Reading a nanobody interface through its mutations

The target is a DUF4186 domain-containing protein from Candidatus Pacearchaeota: MDDIFNRLERSKFRSGIHLNEKEKNFVADKGMQKIGEDAYDIFDKKIRIKKDNDGKQTPWHGHSVFVAQHGTATCCRKCIEKWYKIPQNKVLDDNEIKFFLEIILRWIEKEAKN

The starting binder is a nanobody (VHH) of 116 residues: QVQLVESGGGLVRTGGSLRLSCAASGSTLGKQRMKWYRQAPGLQREWIATINTDGSTQLASSVEGRFTGSRENEETVYLYLNNLEPEDTAVYYCEVLVPFNIRIYWGQGTQVTVSS

This is the structural model for those sequences.
Amino acid sequence: MDDIFNRLERSKFRSGIHLNEKEKNFVADKGMQKIGEDAYDIFDKKIRIKKDNDGKQTPWHGHSVFVAQHGTATCCRKCIEKWYKIPQNKVLDDNEIKFFLEIILRWIEKEAKN
Amino acid sequence: QVQLVESGGGLVRTGGSLRLSCAASGSTLGKQRMKWYRQAPGLQREWIATINTDGSTQLASSVEGRFTGSRENEETVYLYLNNLEPEDTAVYYCEVLVPFNIRIYWGQGTQVTVSS
């Protein structure tokens, strides 16, 4: 896990992505338990299986998990293949989903601390 | 602590049907997305179905049209196995990923054997 955060930090694009104040307030209002539940729902519905519109399924704003997905390169299956070496056409298993949830929640906690 | 118990397996002839059930228990479980997997001898465990919290389902292409999933309540889901073939012979497991503590729980499995 620390290796992926080190790699993300070296990317100018990924390391430039942050929660804004509205998104930090969103996290504070929902709490990390609900954020984790929402993250699981998002990954299961939008990421587990490659979509025909891969690359367009994750909004940039609205839910703080969406921002985190862009910050962690978990926003689409092409990005996941590049950064995590999981083939785009593989249906993600729950061990892979669990790993992404850990990454997402760690990223959000780091951003929410200011 | 989450515990999952599968039941309903057995020996059935080709073309036959079975209903598997998975019952979950745990004081903090709540309504969770529940999944079915199977493992045939010498093969890796294969995902076959997801039963979402709203009762909607996804099925693996290998069983689509023959299997259906349903949710009875917060703790119990079913997998209906129809038109069974010998290649459906496996131990069938249910599984839950609980997102608030990010843990995966497995049942002990129930054996399904399809004879020709």

The site spans two helical stretches of the target and their adjoining loops. One presents Tyr40 amid the acidic Glu37, Asp41 and Asp44, and the other presents Asp94, Lys98 and Leu101. Numbering is sequential along each chain and follows no antibody scheme.

All structures and outcomes here come from computation, and none from experiment. Each variant is built on the best design so far, the incumbent, and compared with it.

1. What happens with isoleucine in place of Leu97 and tyrosine in place of Phe100? In the binder's CDR3, Leu97 rests against target Tyr40, Asp94, Ile97 and Lys98, and Phe100 against target Gln33. Result: predicted affinity is about unchanged, and the start remains the incumbent. The binder shifts, its new isoleucine touches only target Tyr40, and the tyrosine finds no lasting partner. New polar contacts elsewhere, to target Asp41 and Asp44, may offset the lost packing.

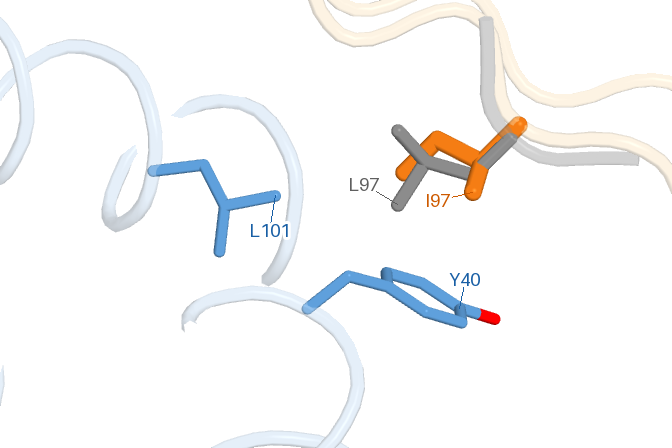
Isoleucine in place of Leu97 near target Tyr40 and Leu101, with the old binder overlaid on the new pose, the old side chain gray, the new one orange and target residues blue. Dashes in these pictures mark polar contacts in a single prediction; the text counts only contacts that most of the models share.

2. How does the binder fare with asparagine in place of Arg33 and tyrosine in place of Leu97? Arg33, in CDR1, forms salt bridges with target Asp41 and Asp44 and, like Leu97, leans on target Tyr40. Result: the variant is strongly disfavored by the calculation. It has no reliable pose, and the effects of the two mutations cannot be separated.

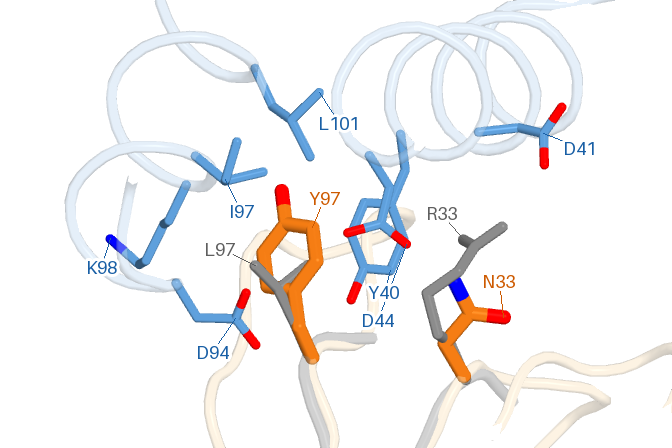
Asparagine in place of Arg33 and tyrosine in place of Leu97, overlaid on the earlier pose near target Tyr40, Asp41, Asp44 and Asp94.

3. What does arginine in place of Pro99 do? This CDR3 proline lies against target Glu37 and Tyr40. Result: predicted affinity decreases sharply, and the binder cannot be placed with confidence. Although a glutamate is nearby, a long, charged side chain may fit this spot poorly.

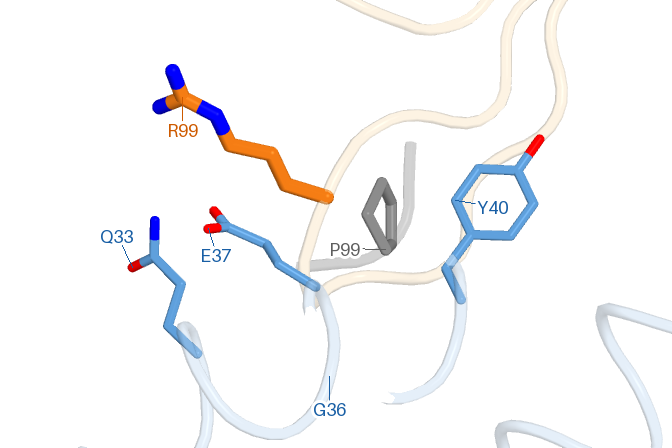
Arginine in place of Pro99, overlaid on the earlier pose near target Glu37 and Tyr40.

4. Does glutamine in place of Leu97 suit the space the leucine fills between target Tyr40, Asp94, Ile97 and Lys98? Result: the variant is far inferior by the score, with no dependable pose. An aromatic ring and the hydrocarbon stem of a lysine probably make better neighbors for leucine than for a polar amide.

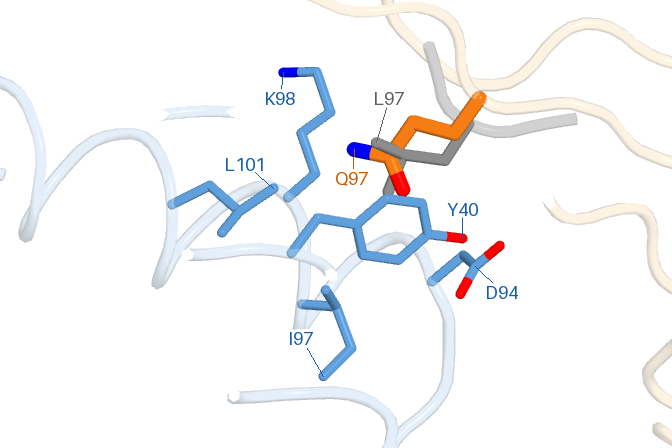
Glutamine in place of Leu97, overlaid on the earlier pose near target Tyr40, Asp94 and Lys98.

5. What about glutamine in place of Ile104, a CDR3 residue that sits against target Asp94, Asn95 and Lys98? Result: the variant is predicted to bind much more weakly, and its placement is uncertain. These target residues have polar tips, but their carbon portions may call for a nonpolar partner.

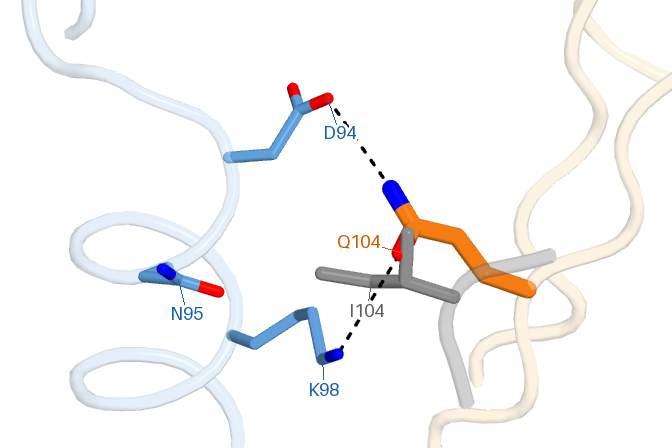
Glutamine in place of Ile104, with target Asp94, Asn95 and Lys98.

6. What follows from arginine in place of Phe100, whose ring touches target Gln33? Result: the variant is favored by the calculation and becomes the incumbent. The arginine makes no stable contact, but the pose shifts. Binder Lys35 gains a salt bridge to target Asp41 and binder Tyr37 a hydrogen bond to target Asp44, while binder Arg33 leaves both that Asp44 and the like-charged target Lys45. The same changes accompany variant 1 without a gain, so they do not fully explain this one.

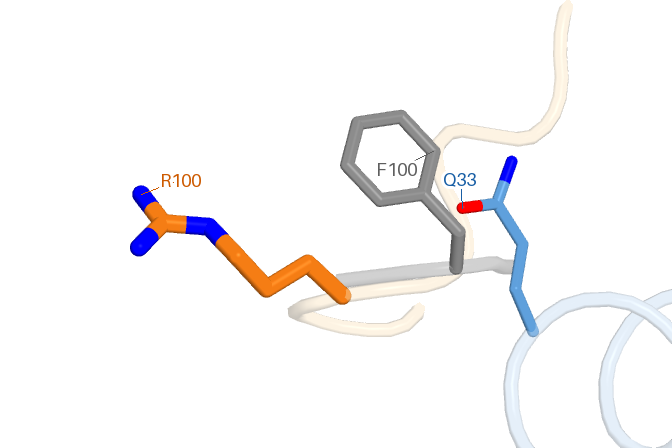
Arginine in place of Phe100, with target Gln33.

7. How does glycine in place of Ile102 compare? This CDR3 isoleucine contacts target Lys98, Leu101, Glu102 and Leu105. Result: predicted affinity decreases greatly, and no trustworthy pose emerges. Glycine has no side chain to cover the target's leucines and may also loosen the loop.

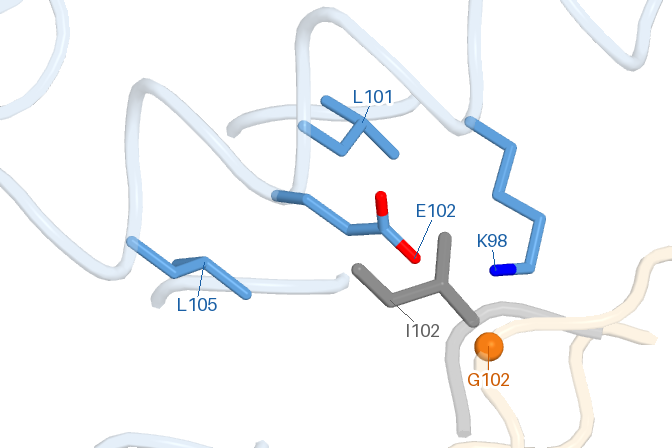
Glycine in place of Ile102, overlaid on the earlier pose near target Lys98, Leu101, Glu102 and Leu105.

8. What is the effect of isoleucine in place of Pro99, which now lies against target Gln33 and Glu37? Result: the modelled interface improves, and the mutation joins Arg100 in the incumbent. The isoleucine settles on target Gln33 and Gly36. Glycine leaves a shallow hollow on a helix, which a branched nonpolar side chain plausibly fills.

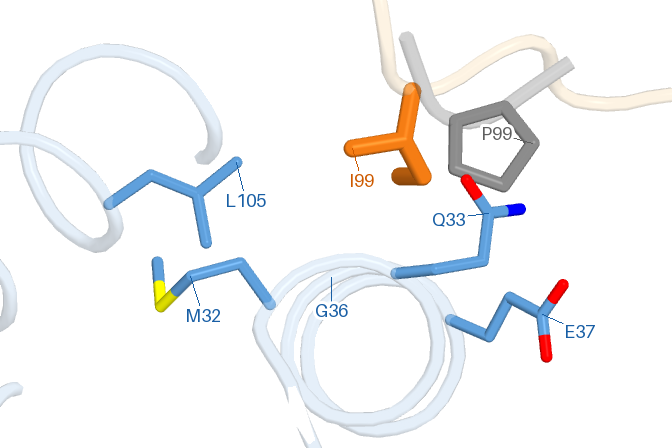
Isoleucine in place of Pro99, with target Gln33, Gly36 and Glu37.

9. What comes of phenylalanine in place of Asn52 together with leucine in place of Ile102? Asn52, in CDR2, has no consistent partner, while Ile102 covers target Lys98, Leu101, Glu102 and Leu105. Result: the variant is predicted to bind more tightly, and both mutations are kept. In a shifted pose, the phenylalanine lies against target Lys45, the leucine touches only target Leu101, and binder Arg33 regains its salt bridge to target Asp44. The ring may usefully widen the interface, but neither mutation is tested alone.

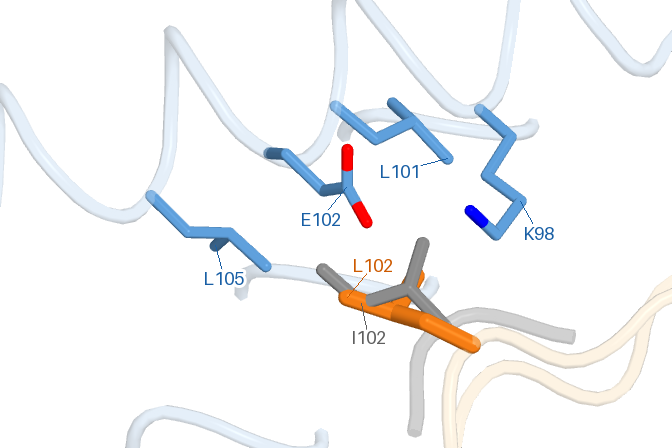
Leucine in place of Ile102, with target Lys98, Leu101, Glu102 and Leu105.

10. How does the interface respond to histidine in place of Thr50, a CDR2 residue that only grazes target Asp44? Result: the variant is inferior by the score. The histidine hydrogen-bonds to target Asp44 and meets target Arg48, but binder Lys35 loses a salt bridge to Asp44, and binder Tyr37 its bond to the backbone of target Asp94. The larger side chain seems to gain contacts at its neighbors' expense.

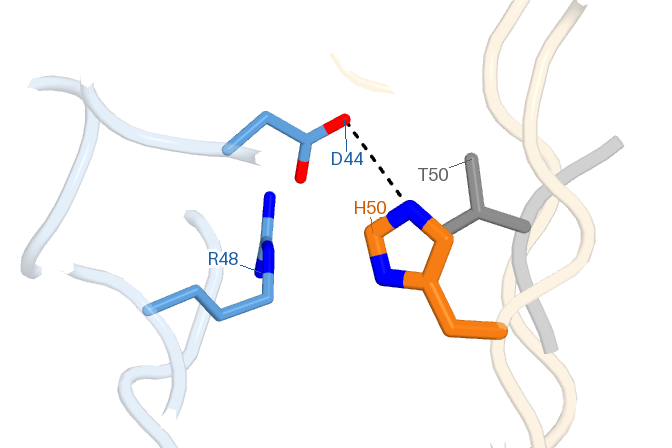
Histidine in place of Thr50, with target Asp44 and Arg48.

11. What happens with tyrosine in place of Arg33? The binder's arginine now rests on target Tyr40 and pairs with target Asp41 and Asp44. Result: the calculation heavily disfavors the variant and gives no reliable pose. A bulky neutral ring is probably a poor match for this acidic patch.

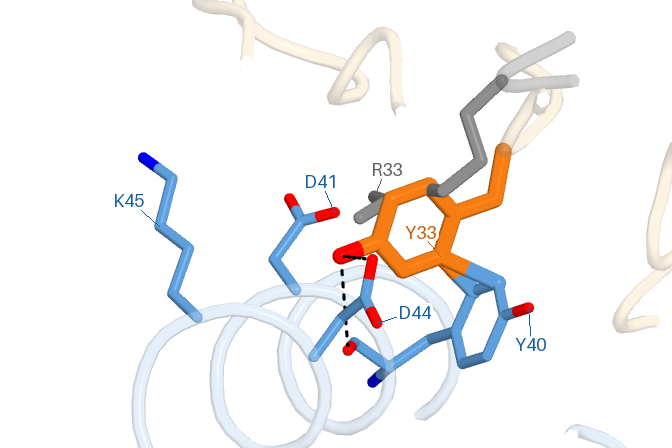
Tyrosine in place of Arg33, with target Tyr40, Asp41 and Asp44.

12. How do asparagine in place of Arg33 and phenylalanine in place of Leu97 fare together? The arginine bridges target Asp41 and Asp44, and the leucine touches target Tyr40, Asp94 and Lys98. Result: the modelled interface deteriorates markedly. The asparagine touches target Tyr40 and hydrogen-bonds to Asp44 but misses Asp41, while the phenylalanine keeps the leucine's partners and adds target Leu101. Lost salt bridges, crowding by the ring, or both could be responsible.

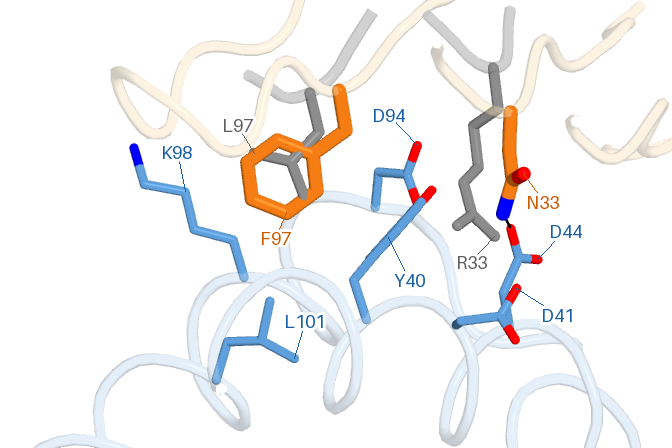
Asparagine in place of Arg33 and phenylalanine in place of Leu97, with target Tyr40, Asp44, Asp94 and Leu101.

13. What about glutamate in place of Leu97, with phenylalanine in place of Leu102? The first binder leucine sits among target Tyr40, Asp94 and Lys98, and the second on target Leu101. Result: the variant is predicted to bind far more weakly, and its pose is unresolved. Burying a negative charge beside target Asp94 is a likely cost, though the phenylalanine may contribute.

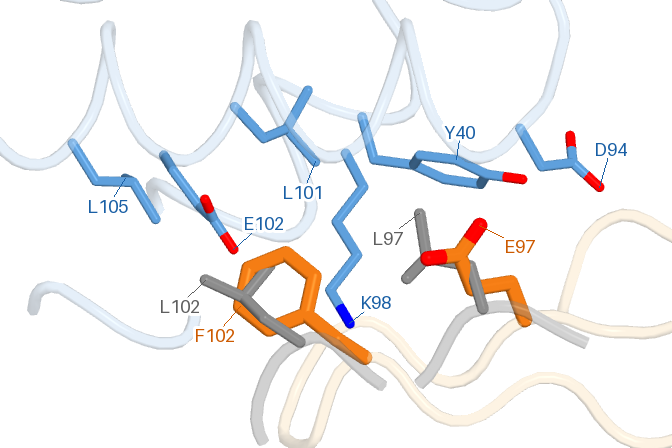
Glutamate in place of Leu97 and phenylalanine in place of Leu102, with target Tyr40, Asp94, Lys98 and Leu101.

14. What do valine in place of Arg33 and serine in place of Arg100 do? Binder Arg33 pairs with target Asp41 and Asp44, whereas Arg100 merely brushes target Gln33. Result: predicted affinity decreases steeply. The valine reaches only target Tyr40, and the serine's backbone hydrogen-bonds to target Gln33. Losing the aspartate contacts is the likelier cause, although the mutations are not separated.

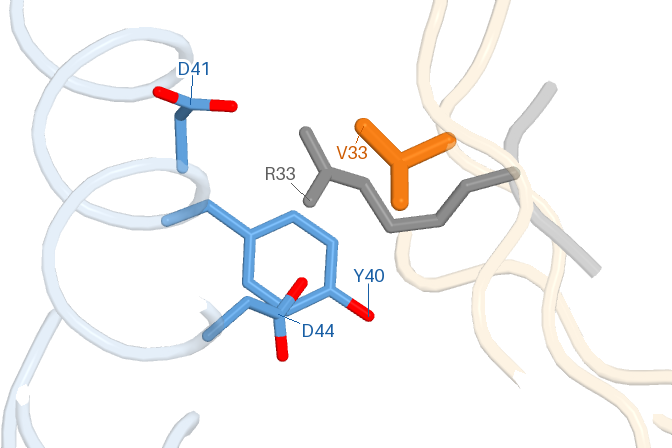
Valine in place of Arg33, with target Tyr40, Asp41 and Asp44.

15. And what of histidine in place of Arg33, at the same target aspartates, with phenylalanine in place of Arg100, beside target Gln33? Result: the variant is about level by the score, so the incumbent stays. The histidine touches target Tyr40 and Asp41 and hydrogen-bonds to Asp44, while the phenylalanine only skims Gln33. Keeping these partners, along with a new salt bridge from binder Asp54 to target Lys45, may make up for the loss of Arg33.

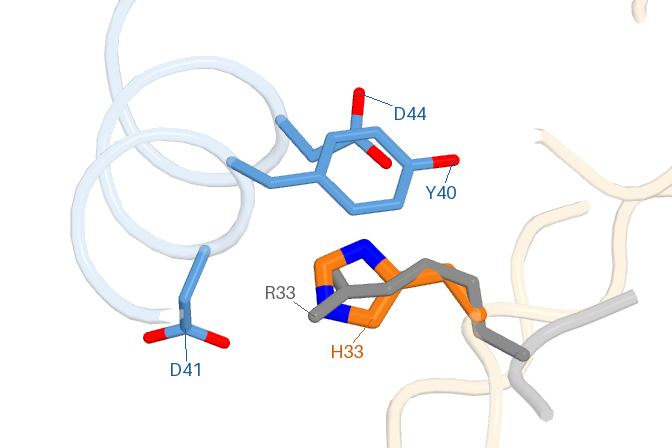
Histidine in place of Arg33, with target Tyr40, Asp41 and Asp44.

16. How does tyrosine in place of Ile104 fare where the isoleucine meets target Asp94, Asn95 and Lys98? Result: the modelled interface deteriorates severely. The tyrosine contacts only target Asp94, hydrogen-bonding to its backbone, and binder Lys35 loses its links to target Tyr40 and Asp94. The ring appears too large to fit without disturbing its surroundings.

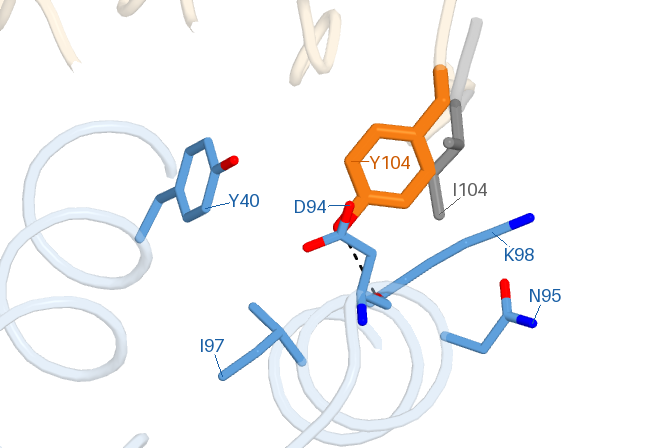
Tyrosine in place of Ile104, with target Tyr40, Asp94, Asn95 and Lys98.

17. What follows from histidine in place of Lys35? This CDR1 lysine hydrogen-bonds to target Tyr40 and forms salt bridges with target Asp44 and Asp94. Result: predicted affinity increases greatly, and the variant becomes the incumbent. The histidine hydrogen-bonds to target Tyr40 and Asp94, and binder Gln58 comes to rest on target Ile49. Histidine may satisfy these polar groups while paying less than a charged lysine to shed its water.

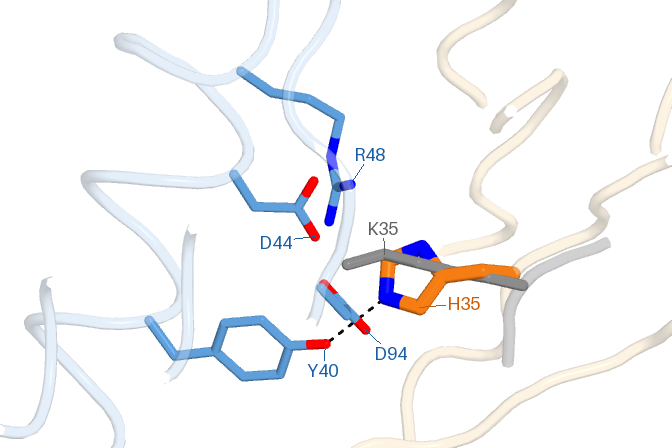
Histidine in place of Lys35, with target Tyr40, Asp44, Arg48 and Asp94.

Variant 17 is the best design overall, far superior to the start by the score and with a confidently predicted interface. It carries His35, Phe52, Ile99, Arg100 and Leu102: QVQLVESGGGLVRTGGSLRLSCAASGSTLGKQRMHWYRQAPGLQREWIATIFTDGSTQLASSVEGRFTGSRENEETVYLYLNNLEPEDTAVYYCEVLVIRNLRIYWGQGTQVTVSS

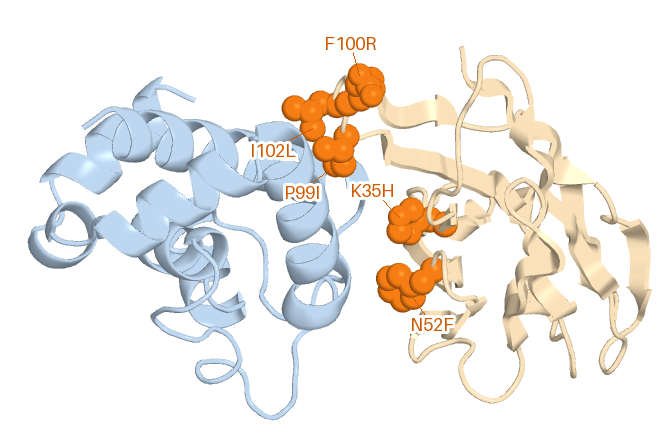
The final complex, with the target pale blue, the binder pale orange and the side chains that differ from the start as orange spheres.

The predictions favor a binder that surrounds target Tyr40 and gives the nearby aspartates polar partners. At binder position 35, they prefer histidine, linking target Tyr40 and Asp94, over lysine. At position 33, they favor a side chain that reaches both target Asp41 and Asp44. Arginine does so, and histidine holds level in a paired mutation, whereas every variant with tyrosine, valine or asparagine there falls far behind.

In CDR3, the predictions favor medium-sized aliphatic side chains: binder Leu97 between target Tyr40 and Lys98, binder Ile99 over target Gly36, Glu37 and Tyr40, leucine or isoleucine at position 102, and binder Ile104 against target Asp94, Asn95 and Lys98. Arginine is preferred to phenylalanine at position 100 when compared alone, despite making little contact. Other binder residues complete the surface, with Tyr37 at target Asp93 and Asp94, Trp47 on target Arg48, Ile49 and Val91, Phe52 on target Asp44 and Lys45, and Gln58 at target Asp44 and Ile49.

The calculations argue against polar side chains at binder position 97, glutamine or tyrosine at 104, arginine at 99, glycine at 102 and histidine at 50. In these models, an added hydrogen bond is a poor trade when it disrupts the existing contacts around target Tyr40, Asp44 and Asp94.